Binding a strand-rich face of TehB with a nanobody

How does a nanobody grip a surface where greasy side chains lie among charged ones, and where backbone groups need hydrogen-bond partners once water is pushed away? That is the problem posed by this patch of strands and loops on TehB, a putative S-adenosyl-L-methionine-dependent methyltransferase from Gammaproteobacteria.

The target: MSHIVIPSHWRVKRSTPFFTKDNIPPSLLTHHNTAEGIYGQICVMQGTVIFYGFADEQATEPEKRIVINAGEFAVSPPQYWHRVELSEDAQFNINFWSEKDHEGSKVMQQSKIHNQPIENLFEDTDR

The starting nanobody: EVQLVESGGGLVQPGGSLTLSCAASGFTFSLSMMAWYRQAPGKKRELVAGISKDGNTYYMDSVKGRFTISRDNAKNSVYLQMNSLRAEDTAVYYCARMPVGRIFSSPGGFSWGQGTLVTVSS

Co-folded model of the target and the binder:
Amino acid sequence: MSHIVIPSHWRVKRSTPFFTKDNIPPSLLTHHNTAEGIYGQICVMQGTVIFYGFADEQATEPEKRIVINAGEFAVSPPQYWHRVELSEDAQFNINFWSEKDHEGSKVMQQSKIHNQPIENLFEDTDR
Amino acid sequence: EVQLVESGGGLVQPGGSLTLSCAASGFTFSLSMMAWYRQAPGKKRELVAGISKDGNTYYMDSVKGRFTISRDNAKNSVYLQMNSLRAEDTAVYYCARMPVGRIFSSPGGFSWGQGTLVTVSS
């Protein structure tokens, strides 16, 4: 079942450095989205990254949860509000995809409403 | 068909050097993230070094300053220069790539070569 499909003529516009829990920009741990015309491809090299998608900027409960293990990737469509959570050993980067002639240098933005990291959301309690 | 063919492995003394090569075909190499992983007997496969399409690099702590990852897009190749080799660097080294594409499955991800053995004997 296909979830997100990057258009076939689009290409990687920019790639981030490799992030760990120690150097990840805090904005990725809070609600953020990519600019119009920009897909984010989260590529996990080690550990696990959990992707939480939200119906809109105001939402506090995710509508989508994707576990991305090492050797896997997930795609966030343009302007989709989301955040991530990392395992202790996570290492990953992000490829930003766009059309060849996409204008503008900004690829993502942080929520003005949800700009504090959310902790303990997935603490295992019981069965 | 995606193909990744590693070469350059062999037996080397501690303190020695080796250059690993990975020849790639069947995909758009210049747009792909490439990496080297290694797996020692009885151990998990671990990320050694990575290089993004834009040349950003990553190295595991134990190899920083000793190993250099590089790419040559004209030759569809990625390299790992390994200097000051140590016994703990003994492993099978695997070339890996993230697919370039528009269709990603949740378990989709890296393609792997068959590996090349590096033995550092003391």

Every structure here, and every verdict on whether binding rises, falls or holds, is computed rather than measured. Each step makes one or more swaps in the parent, the best nanobody so far. Residues are numbered sequentially along each chain, not by an antibody scheme.

1. The starting nanobody has no reliable placement on the target, so its contacts are unknown. What happens with p.Asp54Glu/p.Gly101Asn, which lengthens an acid in CDR2 and adds an amide in CDR3? Prediction: The variant is expected to bind worse. Its placement is also uncertain, so contacts offer no explanation.

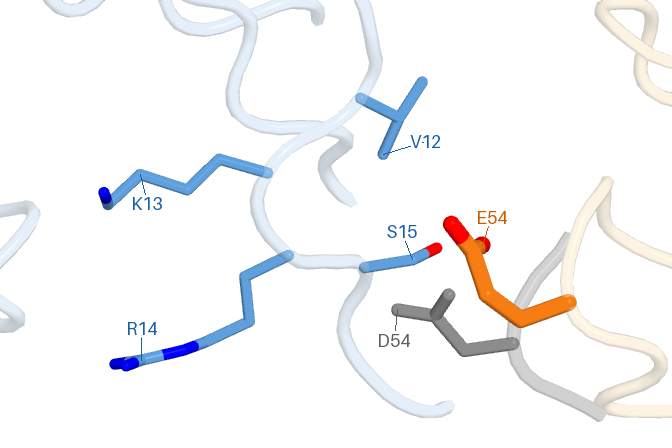
The p.Asp54Glu swap, with the old side chain gray, the new one orange, and target Val12, Lys13, Arg14 and Ser15 blue. Dashes in these pictures mark polar contacts in a single prediction; the text follows the consensus of the predictions, so the two can differ.

2. What about p.Phe110Asn, which trades a CDR3 aromatic ring for a small polar group? Prediction: Computed affinity is lower. Losing hydrophobic surface may matter, but there is no dependable complex to show it.

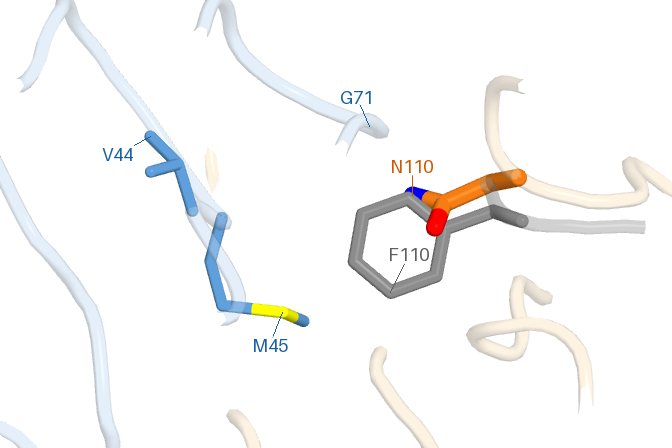
The p.Phe110Asn swap with target Val44, Met45 and Gly71.

3. How does the same parent respond to a positive charge in CDR2, through p.Asn56Arg? Prediction: It is modelled to bind worse. With the placement still unsettled, the cause is unknown, and the starting design remains the parent.

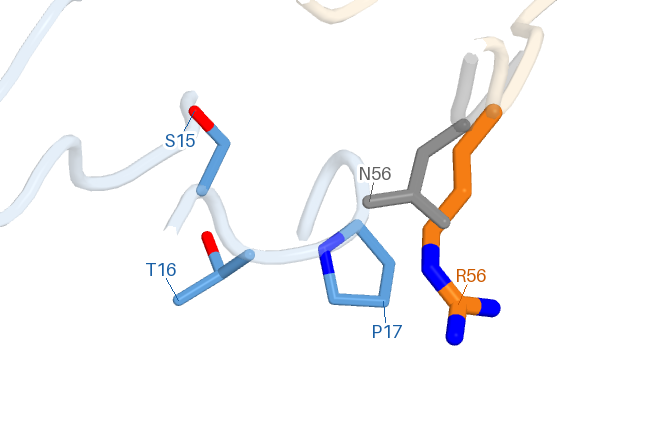
The p.Asn56Arg swap with target Ser15, Thr16 and Pro17.

4. What follows from p.Pro107Lys, which replaces a rigid CDR3 residue with a flexible, charged one? Prediction: Modelled affinity is far higher, and this becomes the parent. The nanobody now has a well-defined placement, although Lys107 only grazes target Val67 and Glu72. Such light contact hardly explains the gain; a freer backbone combined with a positive charge near that glutamate may help the loop settle.

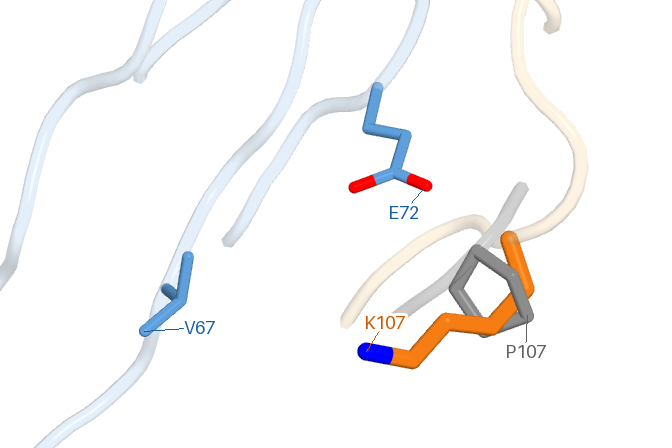
The p.Pro107Lys swap with target Val67 and Glu72.

5. Gly109 in CDR3 brushes target Ala70, Gly71 and Glu72. What does p.Gly109Asn do? Prediction: The design is expected to bind far worse. Asn109 skims target Gly71, Glu72 and Phe73, and distant contacts rearrange: binder Met33 moves from target Cys43 to Asn93, and binder Ala35 leaves target Met45. Glycine may permit a loop shape that asparagine disturbs.

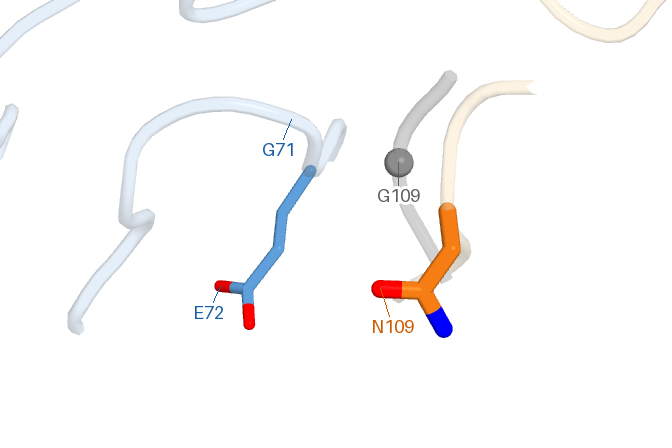
The p.Gly109Asn swap with target Gly71 and Glu72, the old binder overlaid on the new pose.

6. In CDR3, Ile103 rests against target Ser2, His3, Ile4 and Phe73. Its neighbour Phe104 makes backbone-to-backbone hydrogen bonds with target His3 and Val75 and lies against Val5, Lys64 and Ile66. How does p.Ile103Val/p.Phe104Ser fare? Prediction: Computed affinity is about the same, so the parent stays. Val103 keeps the same partners, while Ser104 loses target Lys64 and Ile66 but retains the backbone bonds. This suggests that the main chain matters more here than the ring.

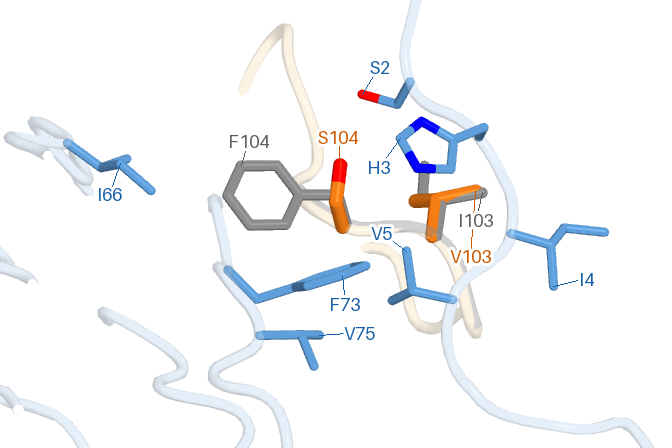
The p.Ile103Val/p.Phe104Ser swaps with target Ser2 through Val5, Ile66, Phe73 and Val75.

7. Arg102 in CDR3 pairs its backbone with target Val5 and Ile6, lies against Ile6, Ser8 and Trp97, and hydrogen-bonds to the backbone of Pro7 and Trp10. What comes of p.Arg102Ile? Prediction: Modelled affinity is far lower, and the complex is no longer well defined. Isoleucine probably lacks the reach and hydrogen-bond donors that suit this spot.

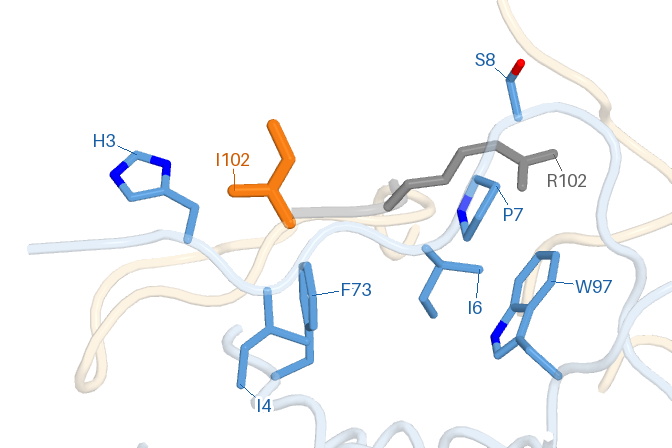
The p.Arg102Ile swap with target residues including Ile6, Pro7, Ser8 and Trp97.

8. In CDR2, Asn56 hydrogen-bonds to the backbone of target Thr16 and touches Pro17, while binder Tyr58 leans on target Phe18 and Gln91. What if both change along with the backbone-paired Phe104, in p.Asn56Asp/p.Tyr58Asn/p.Phe104Met? Prediction: Computed binding is essentially unchanged, and the parent is kept. Asp56 only grazes target Ser15, Asn58 keeps target Phe18, and Met104 keeps target Val5 and the bond to Val75. The lost contacts appear dispensable, unless the swaps offset one another.

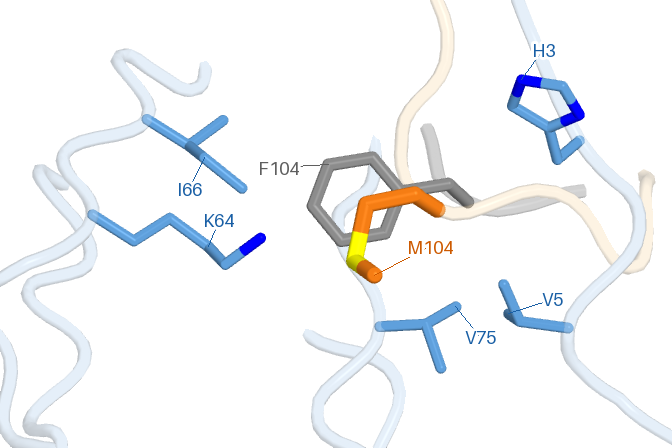
The p.Phe104Met swap with target His3, Val5, Lys64, Ile66 and Val75.

9. In CDR3, the Gly101 backbone bonds to target Gln41, Arg102 holds the target's N-terminal stretch, and Ser105 touches target Ala74. Where does p.Gly101Asp/p.Arg102Leu/p.Ser105Ala lead? Prediction: This variant is expected to bind far worse, and it cannot be placed reliably. Losing arginine's hydrogen bonds is a plausible cause, but this step cannot separate the three swaps.

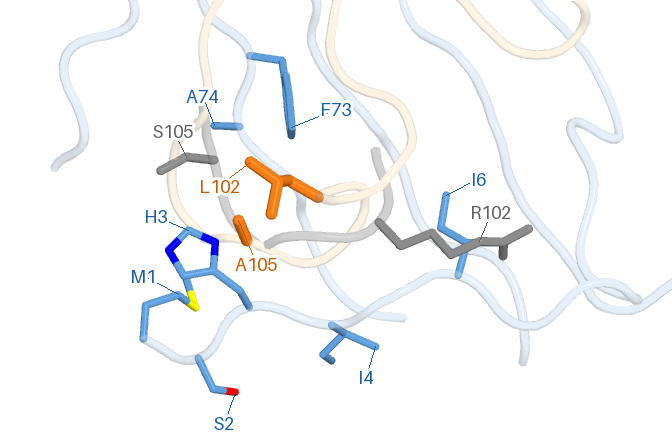
The p.Arg102Leu/p.Ser105Ala swaps with target Met1 through Ile4, Ile6, Phe73 and Ala74.

10. What does p.Arg102Leu do alone, replacing the side chain that reaches target Pro7, Trp10 and Trp97? Prediction: Computed affinity is again far lower, with no trustworthy placement. This swap is therefore sufficient for a large loss. Since leucine and isoleucine fare alike, hydrophobic bulk seems no substitute for arginine's long, charged side chain.

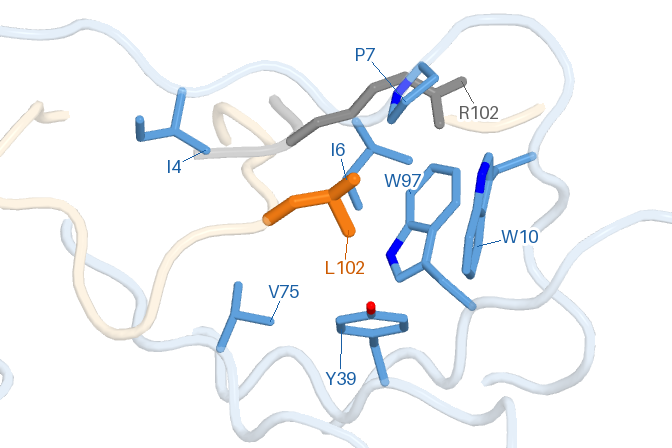
The p.Arg102Leu swap with target residues including Ile6, Pro7, Trp10 and Trp97.

11. Binder Tyr58 meets target Phe18 and Gln91, and binder Phe110 covers target Met45, Ala70 and Gly71. What happens when both turn aliphatic in p.Tyr58Ile/p.Phe110Leu? Prediction: Modelled affinity holds roughly steady, and the parent stands. Ile58 keeps both partners, while Leu110 keeps only target Gly71. Neither ring seems essential, though step 2 suggests that position 110 prefers to stay nonpolar.

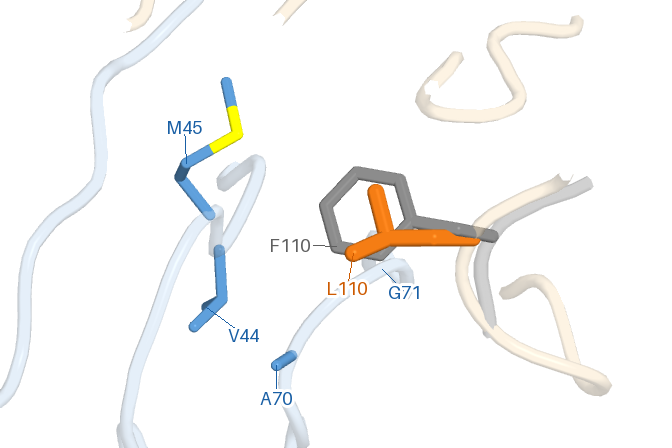
The p.Phe110Leu swap with target Val44, Met45, Ala70 and Gly71.

12. Binder Phe104 sits against target Val5, Lys64 and Ile66. What does an added hydroxyl do in p.Phe104Tyr? Prediction: The variant is expected to bind about as well, and is not carried forward. Tyr104 loses target Lys64 and Ile66 but keeps Val5 and the backbone bonds to His3 and Val75, again pointing to a main-chain role.

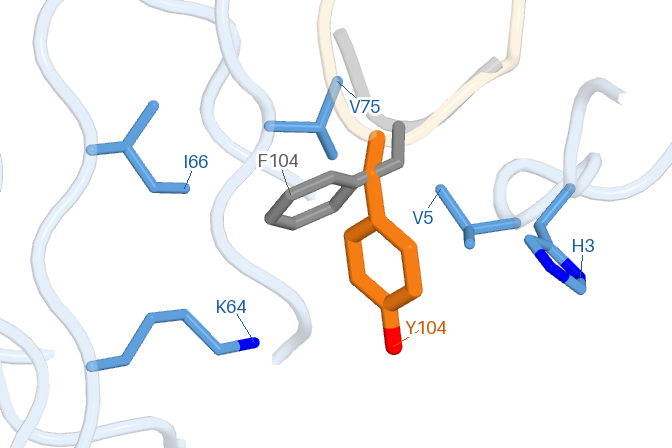
The p.Phe104Tyr swap with target His3, Val5, Lys64, Ile66 and Val75.

13. Binder Lys107 makes only glancing contact with target Val67 and Glu72. How does p.Lys107His turn out? Prediction: Computed affinity is far lower, and the defined placement disappears. Simply removing proline therefore seems not to account for step 4. Lysine's length or charge may matter, since histidine is shorter and mostly neutral.

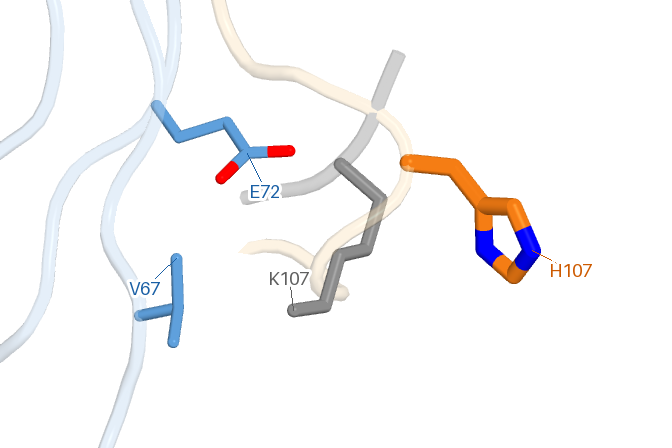
The p.Lys107His swap with target Val67 and Glu72.

14. Thr57 in CDR2 brushes target Phe18, while Ser106 in CDR3 nestles against target Phe73 and hydrogen-bonds to its backbone through both main chain and side chain. What results from p.Thr57Met/p.Ser106Trp? Prediction: The design is modelled to bind far worse. Met57 still just brushes target Phe18, but the nanobody shifts, and Trp106 meets target Ile4, Phe51, Lys64, Ile66, Pro77 and Tyr80. Elsewhere, contacts with target Met45, Gln46 and Ser15 are lost. The bulky indole probably forces the move, although it is not tested alone.

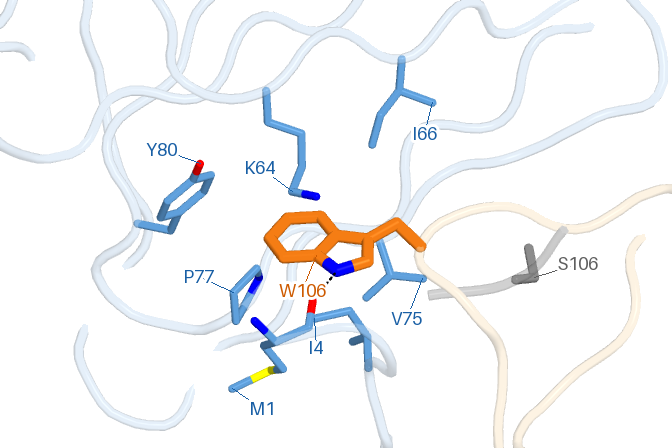
The p.Ser106Trp swap with target residues including Ile4, Ile66, Pro77 and Tyr80, the old binder overlaid on the new pose.

15. Binder Tyr58 contacts target Phe18 and Gln91, and binder Ile103 and Phe104 run along target Ser2 through Val5. What is the effect of p.Tyr58Ala/p.Ile103Leu/p.Phe104Leu? Prediction: Computed affinity is higher, and all three swaps pass into the parent. Ala58 keeps target Phe18, and Leu103 keeps target His3 and Ile4. Leu104 preserves the pairing with target His3 and Val75 and adds a backbone hydrogen bond to Ser2. The loop may sit more comfortably, but no single swap can take the credit.

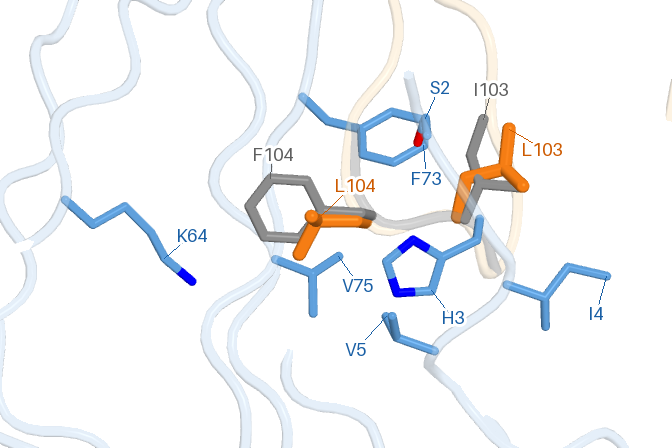
The p.Ile103Leu/p.Phe104Leu swaps with target Ser2 through Val5, Lys64, Phe73 and Val75.

16. The backbone of Gly108 in CDR3 hydrogen-bonds to target Glu72. What does p.Gly108Arg do beside this acid? Prediction: The variant is expected to bind worse. Arg108 loses that bond and merely grazes target Met1. Binder Lys107 gains a salt bridge to target Glu72, but hydrogen bonds from binder Leu104 to target His3 and from binder Ser106 to target Phe73 are lost. The new charge pair apparently fails to repay the disturbed backbone contacts.

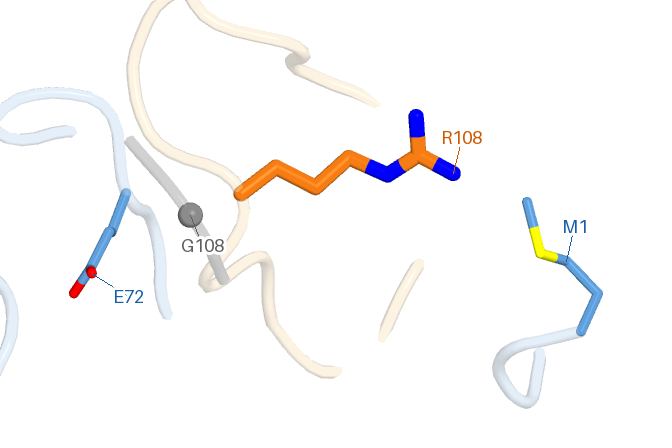
The p.Gly108Arg swap with target Met1 and Glu72.

17. Binder Thr57 lightly touches target Phe18, and the backbone of binder Gly101 bonds to target Gln41. How does p.Thr57Pro/p.Gly101Ser compare? Prediction: Modelled affinity is higher, and both swaps are kept. Ser101 retains the bond, and Pro57 skims target Ser15. Nearby, binder Leu47 moves from target Gln46 to Phe18, binder Ser52 from target Phe18 to Val12, and binder Lys53 gains target Trp97. Both swaps restrict backbone freedom and may steady their loops, though their separate contributions are unknown.

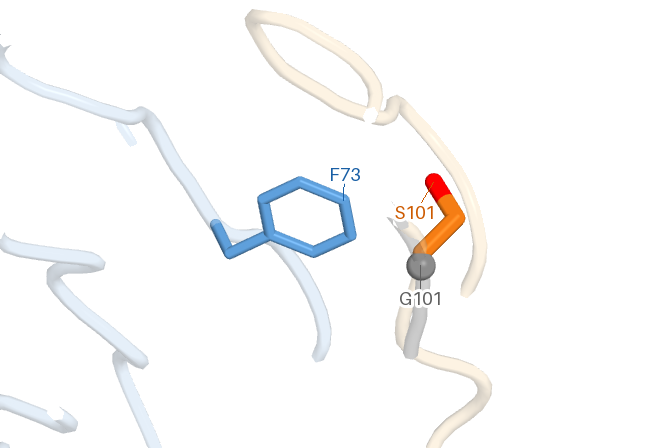
The p.Gly101Ser swap with target Phe73.

The best design overall carries p.Thr57Pro/p.Tyr58Ala/p.Gly101Ser/p.Ile103Leu/p.Phe104Leu/p.Pro107Lys. It has a confidently modelled interface and is predicted to bind far better than the start.

Its sequence: EVQLVESGGGLVQPGGSLTLSCAASGFTFSLSMMAWYRQAPGKKRELVAGISKDGNPAYMDSVKGRFTISRDNAKNSVYLQMNSLRAEDTAVYYCARMPVSRLLSSKGGFSWGQGTLVTVSS

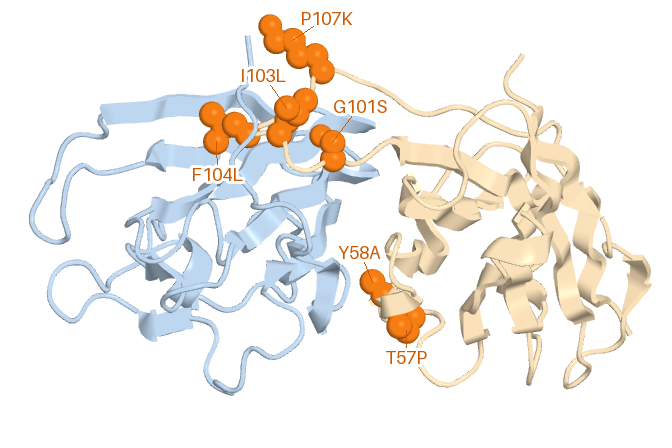
The whole final complex, with the target pale blue, the binder pale orange, and side chains that differ from the start as orange spheres.

So what does this target want? The predictions favor a CDR3 whose backbone pairs with two target segments: binder Arg102 with target Val5 and Ile6, binder Leu104 with target His3 and Val75, and binder Ser106 with target Phe73. Among the side chains tried, they strongly favor arginine at binder position 102 and lysine at 107, even though the lysine makes little contact. Position 104 accepts varied side chains, 103 accepts several aliphatic ones, and 110 appears to prefer a hydrophobic one.

Outside CDR3, binder Met33, Leu47, Ala58 and Met60 gather around target Phe18, with no apparent need for a ring at 58. Proline at binder position 57 and serine at 101 are favored as a pair. The predictions argue against aliphatic replacements at 102, proline or histidine at 107, arginine at 108, asparagine at 109 and, less certainly, bulk at 106. Above all, they favor preserving the backbone pairing over adding contacts that displace it.